Reshaping a nanobody against a Barnesiella RNA-binding protein

The target was an RNA-binding protein from Barnesiella, possibly a single domain of it: MKKQDALSIGEIISQFIAENKLEQKLDETQVMRLWPRIAGETVNAYTQSMHVHNRTLYVQLSSAVLRNELMMLRNDLLRRFNDEFGHPVIDNIVFR

The starting nanobody was: EVKLVESGGGLVQPGGSLRLSCAASGRDFTKSRSGWYRQTPGKQRDLVAGIDSDGDTSYGDSVKGRFTISRDNTKNTVYLQMNSLKPEDTAVYYCAAIVRESGETDLGFYWGQGTQVTVSS

Predicted starting complex, target first:
Amino acid sequence: MKKQDALSIGEIISQFIAENKLEQKLDETQVMRLWPRIAGETVNAYTQSMHVHNRTLYVQLSSAVLRNELMMLRNDLLRRFNDEFGHPVIDNIVFR
Amino acid sequence: EVKLVESGGGLVQPGGSLRLSCAASGRDFTKSRSGWYRQTPGKQRDLVAGIDSDGDTSYGDSVKGRFTISRDNTKNTVYLQMNSLKPEDTAVYYCAAIVRESGETDLGFYWGQGTQVTVSS
């Protein structure tokens, strides 16, 4: 029989932090993997880079026209991302 | 294959009018967002006019009241009626569209090669 009630407060805090960082990192990775599917192949061809910070997806685009058109669809894109996950994973998208 | 072709550009005197057409082929654009953009030398392409899938329109400040965007779904064509043209309207005009698709690929982005509009006395 393993005894598991000997964890220190520091160990409990560290486990909580590790679990939350891993889950957040997995969500961020999946958001970036979903971009080509949600945005489509023609839009993805203009995507130079992307990253997630503070529940915001940042997308760098090589076309100013496309940037403007996607800004007009931002709420639709947010809805589609969150629908794919079944829960809210990002709160905003910023096109640069 | 989706293709957008602009036409209707040309040389016109100040105060004149032109009508640009953007003919789409290869798929149905009737539920798309479309827009007209223009580019002057040394500048990025700026939004001139947009029309969304519901028919709502928007215009750049410098063209509001002078330009009208419209769409004929039976011809799969977007128009830009340009009235009271000024020398500062001189640019290459581009048509762009974002098409909603069903299934796994939701958006397609397309734009044409542009048509020159020159307004000079």

All structures and binding outcomes here were computed rather than measured, and experiments might disagree.

1. The first design made two substitutions in the binder's CDR3, E104W and L107T (numbering is sequential along each chain). With the starting nanobody as the incumbent, the predicted outcome was a loss of binding. Neither molecule could be placed reliably on the target, so no contact explained the difference.

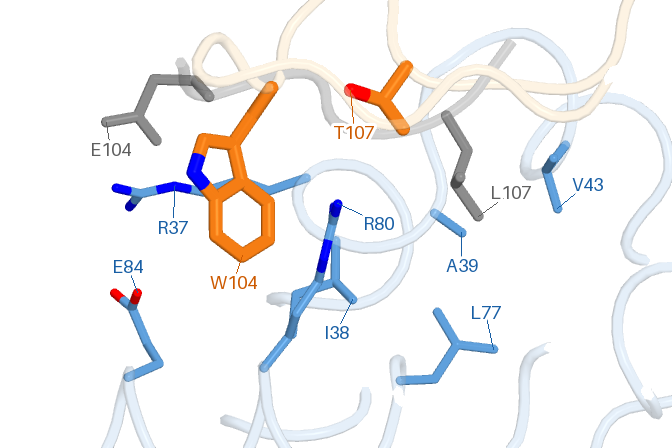
L107T and E104W are shown near target A39, V43 and R80, with old side chains gray, new ones orange and target residues blue. Dashes in these pictures mark polar contacts in a single prediction; the text counts only contacts that most of the models share.

2. Now, when it came to E104T and F109L, both in CDR3, predicted binding got worse. A negative charge and an aromatic ring left together, and without a dependable model of the complex, neither could be blamed.

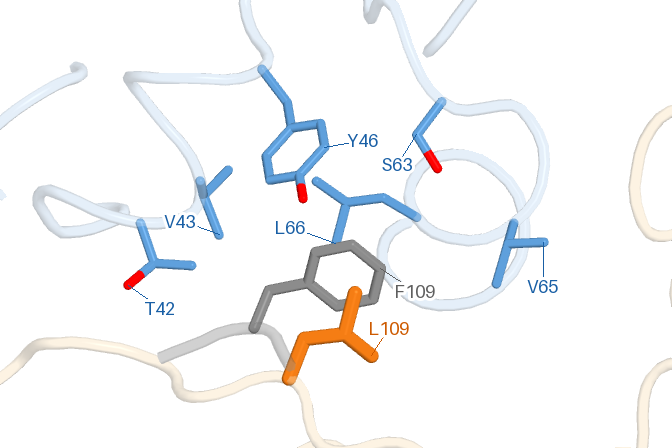
F109L is shown with target Y46, V65 and L66.

3. Think of the next CDR3 pair, G108R and Y110F, as a downgrade to predicted binding. A flexible glycine became a long, positive residue, and a tyrosine lost its hydroxyl. How either met the target remained uncertain.

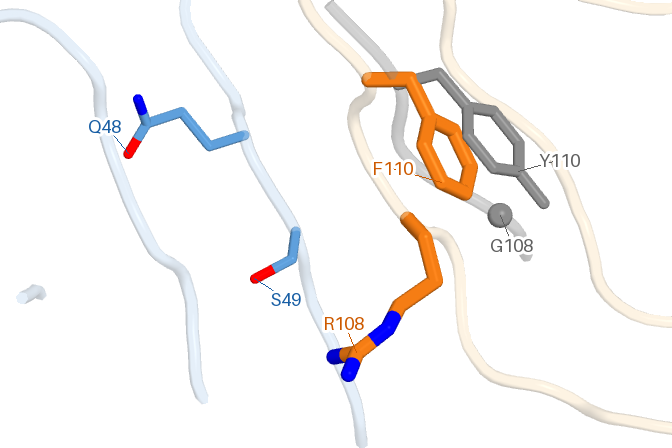
G108R and Y110F appear near target Q48 and S49, with the old binder overlaid on the new pose.

4. Under R33K in CDR1, with R100E and Y110Q in CDR3, modelled binding was worse. Binder position 33 kept its charge, 100 reversed its charge and 110 lost its ring, but no trustworthy interface emerged to show which mattered.

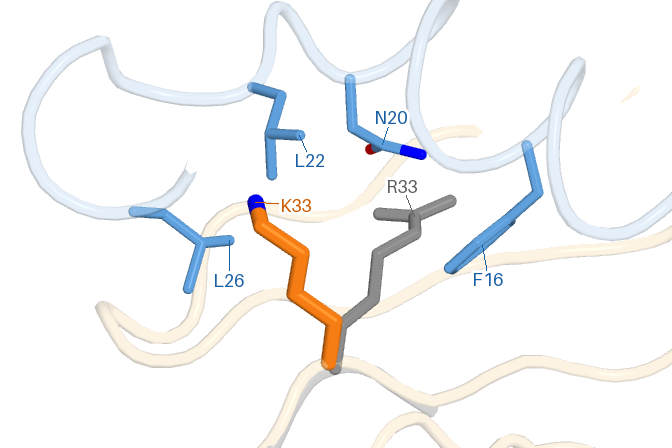
R33K appears near target F16, N20 and L22, with the old binder overlaid on the new pose.

5. The design carrying E104D and L107S was compared with the incumbent, and its binding was predicted to be worse. It shortened an acidic side chain in CDR3 and made a hydrophobic one small and polar. Its position on the target was unresolved, as was the cause.

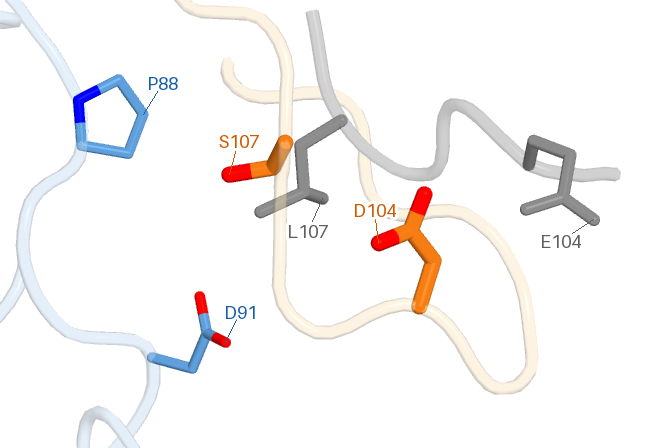
E104D and L107S appear near target P88 and D91, with the old binder superposed on the new pose.

6. For I98L and F109L, the computed change in binding was a decrease. Both CDR3 positions stayed hydrophobic, and again there were no reliable contacts to interpret. The starting nanobody remained the incumbent.

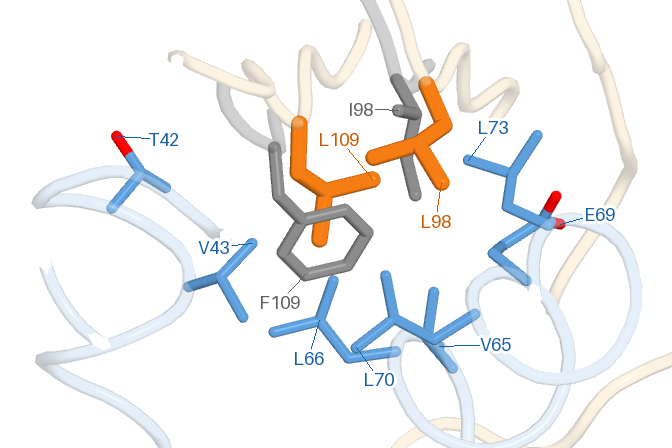
I98L and F109L are shown with target V65, L66, E69 and L70.

7. The predicted outcome for R33V with I98L, against the incumbent, was a gain, and for the first time the binder took a well-defined position. V33 in CDR1 rested against target E69, M72 and L73, while L98 in CDR3 met target L66, E69 and L70. This largely hydrophobic helical surface plausibly suited a compact valine better than a long, charged arginine. I98L had not been enough alongside F109L, but neither substitution was tested alone, and both were carried forward.

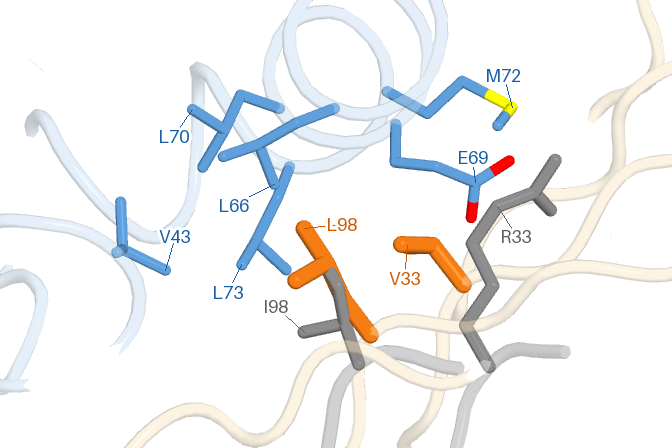
R33V and I98L are shown with target L66, E69, L70, M72 and L73.

8. When it came to D52N in CDR2 and T105G in CDR3, predicted binding got better. Binder D52 had only grazed target M72, whereas N52 lay against it and hydrogen-bonded to its backbone. An amide can donate a hydrogen bond where a carboxylate cannot, which may have helped. Binder S58 also settled against that methionine. Meanwhile, G105 gave up the backbone hydrogen bond T105 had made with target G40, binder R45 left target V65, and binder E104 lost a backbone hydrogen bond to target R80. The credit could not be divided, and the pair joined the incumbent.

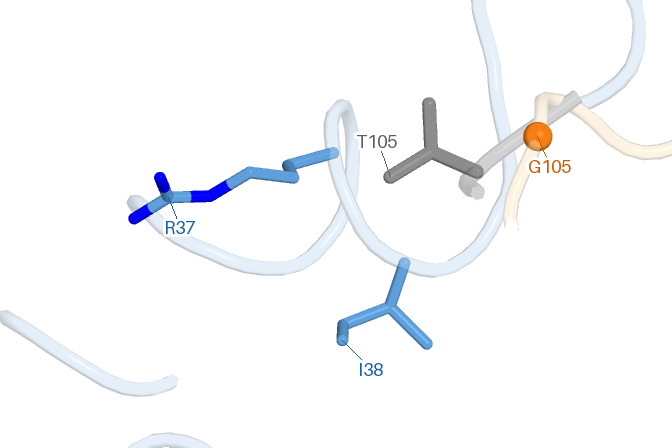
T105G is shown beside target R37 and I38.

9. Think of L98F, in CDR3, as a large downgrade to predicted binding. The leucine had fitted against target L66, E69 and L70; with phenylalanine, the binder could no longer be placed with confidence. Since both residues are hydrophobic, the likely problem was the ring's size and rigidity. L98 stayed.

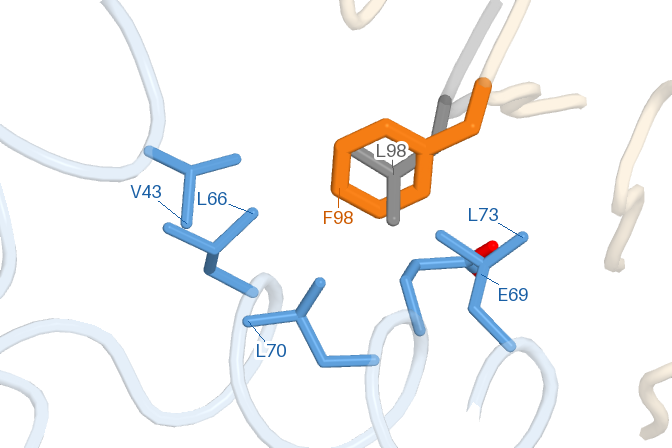
L98F is shown among target V43, L66, E69, L70 and L73.

10. Under S58M, in CDR2, modelled binding was essentially unaffected. Methionine leaned on target M72 as serine had, while binder Y37 lost its packing against target E69. The longer side chain found no new partner, and the incumbent stood.

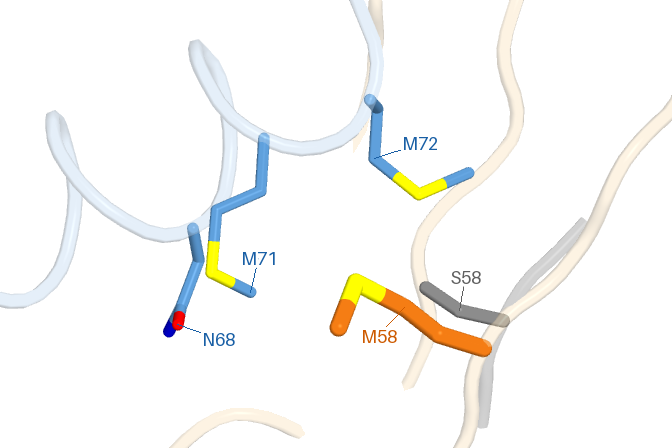
S58M is shown with target N68, M71 and M72.

11. The F109L design was compared with the incumbent, and its binding was predicted to be better. In CDR3, F109 had touched target Y46, V65 and L66, but L109 kept only V65. Binder L98 also lost target L66, and binder L107 lost its backbone hydrogen bond with target A39, so the contacts did not explain the gain. F109L was kept. Its appearances in losing designs 2 and 6 had come with other substitutions, on a binder that lacked a defined interface.

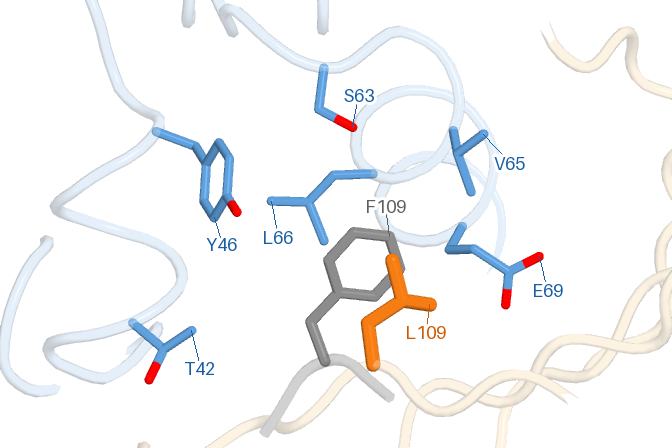
F109L is shown with target Y46, V65, L66 and E69.

12. For I51W in CDR2, with G105W and L107V in CDR3, the computed change in binding was a steep decrease. In the incumbent, I51 had only brushed target M72, G105 had no lasting partner, and L107 had packed against target V43 and L73. The new design had no reliable placement. Crowding by either tryptophan or the shorter reach of valine could have been responsible, and all three were dropped.

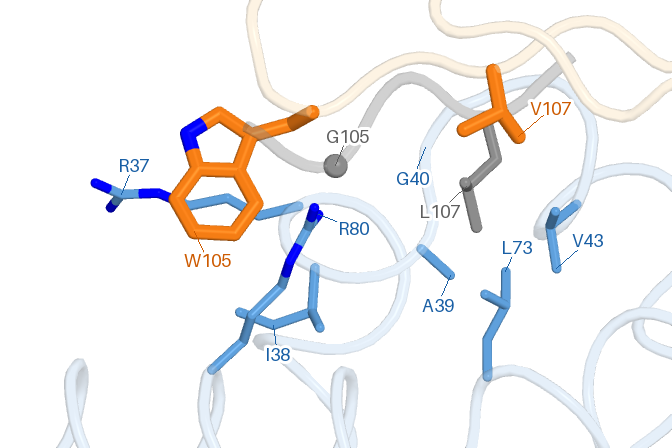
G105W and L107V are shown with target I38, V43, L73 and R80.

13. The predicted outcome for L107N alone was a large loss relative to the incumbent. This CDR3 leucine had covered target V43 and L73, and with asparagine the complex became uncertain. The two side chains are broadly similar in shape, which suggested that this patch needed a nonpolar partner. L107 stayed.

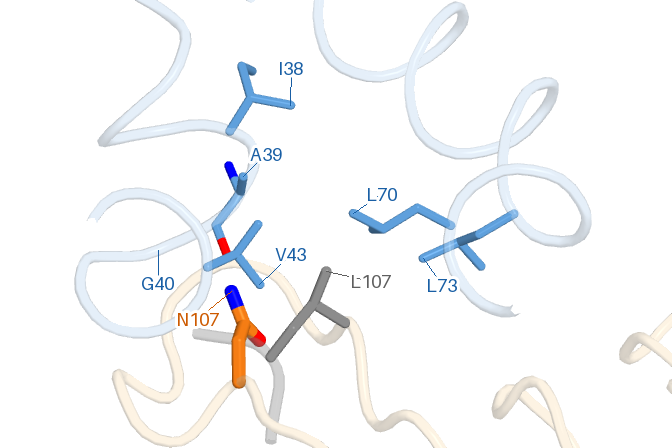
L107N appears near target A39, V43 and L73, with the variant overlaid on the earlier design's pose.

14. When it came to S32A in CDR1 with S58M in CDR2, predicted binding got better. Binder position 32 made no consistent target contact before or after. S58 had by now only skimmed target M72, whereas M58 reached both N68 and M72, as a long, flexible side chain can. Binder L109 also picked up target L66. Because S58M alone had been neutral in design 10, the gain might have depended on S32A or on the intervening F109L. Both new substitutions were kept.

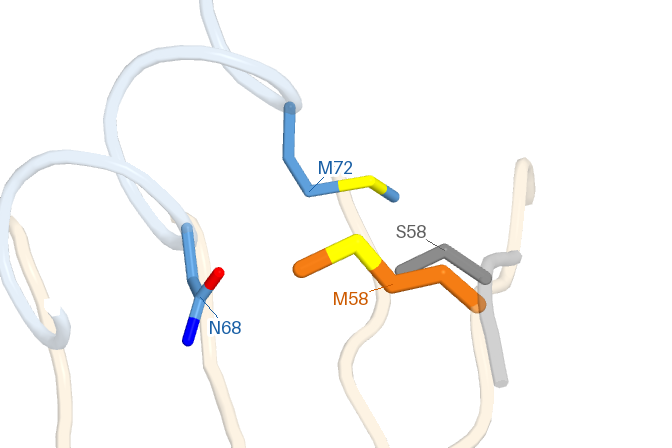
S58M is shown with target N68 and M72.

15. Think of S102P, in CDR3, as roughly neutral for predicted binding. Neither serine nor the more rigid proline held on to the target. Binder L107 gained packing against target A39, while binder G103 lost a backbone hydrogen bond to target R80, perhaps an even trade. The incumbent kept S102.

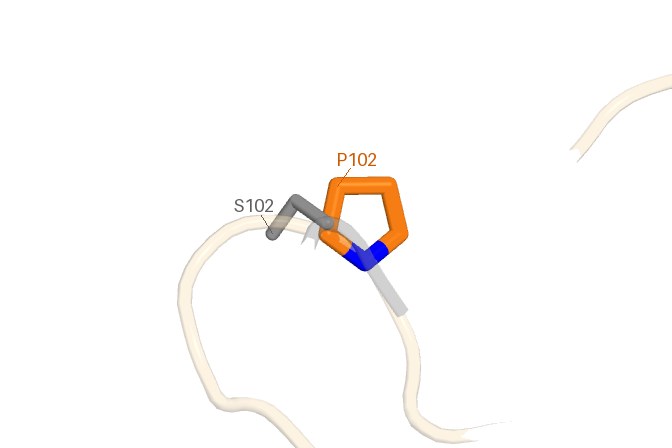
S102P is shown with no target residue near enough to draw.

16. Under S34V in CDR1, with E104T and G108L in CDR3, modelled binding was better. Binder position 34 only grazed target E69 either way. T104 gave up E104's salt bridge to target R80 and found no replacement, while L108 reached target T42 where glycine had made no stable contact. Elsewhere, binder G35 gained a backbone hydrogen bond to target E69, binder L107 and L109 gained packing against target A39 and E69 respectively, and binder G103 lost its bond to target R80. The new contacts may have outweighed the lost ones, though no substitution was isolated. All three were kept.

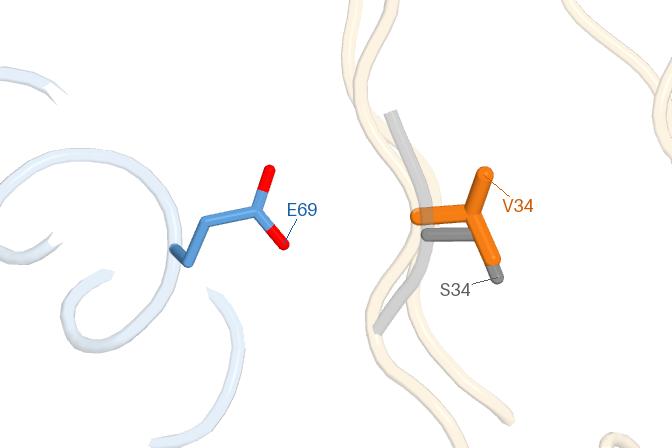
S34V is shown beside target E69.

Design 16 was the best overall, with a confidently modelled interface and far better predicted binding than the start. It carried S32A, R33V, S34V, D52N, S58M, I98L, E104T, T105G, G108L and F109L: EVKLVESGGGLVQPGGSLRLSCAASGRDFTKAVVGWYRQTPGKQRDLVAGINSDGDTMYGDSVKGRFTISRDNTKNTVYLQMNSLKPEDTAVYYCAALVRESGTGDLLLYWGQGTQVTVSS

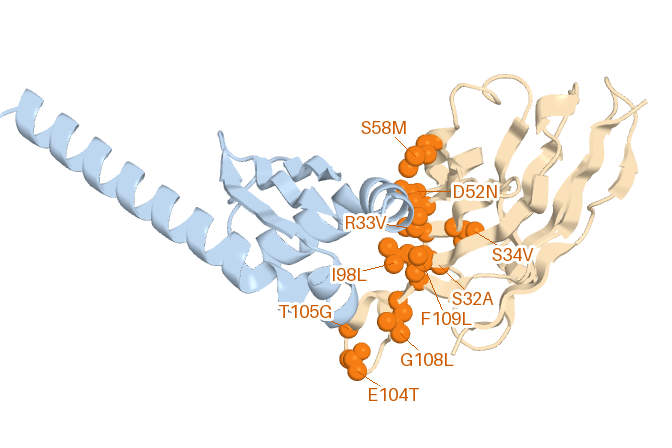
The whole final complex is shown with the target pale blue, the binder pale orange and side chains that differ from the start as orange spheres.

So what did this target want? The predictions favored nonaromatic, hydrophobic side chains against its helices: binder V33 on target M72 and L73, L98 on E69 and L70, L107 on A39 and L73, and L109 on V65 and E69. Binder M58 and L108 extended that surface, though each was kept only as part of a combination.

Polar contacts accompanied the packing in the favored design. Binder N52 hydrogen-bonded to the backbone of target M72, binder G35 and Y37 to target E69, and binder D106 to the backbone of target E41, while binder R100 formed a salt bridge with target D76. The framework also contributed L47 and W111, against target N68 and V65.

The clearest things to avoid, on single-substitution evidence, were phenylalanine at binder position 98, polar asparagine at 107 and, less severely, phenylalanine at 109. At all three positions, the predictions favored leucine.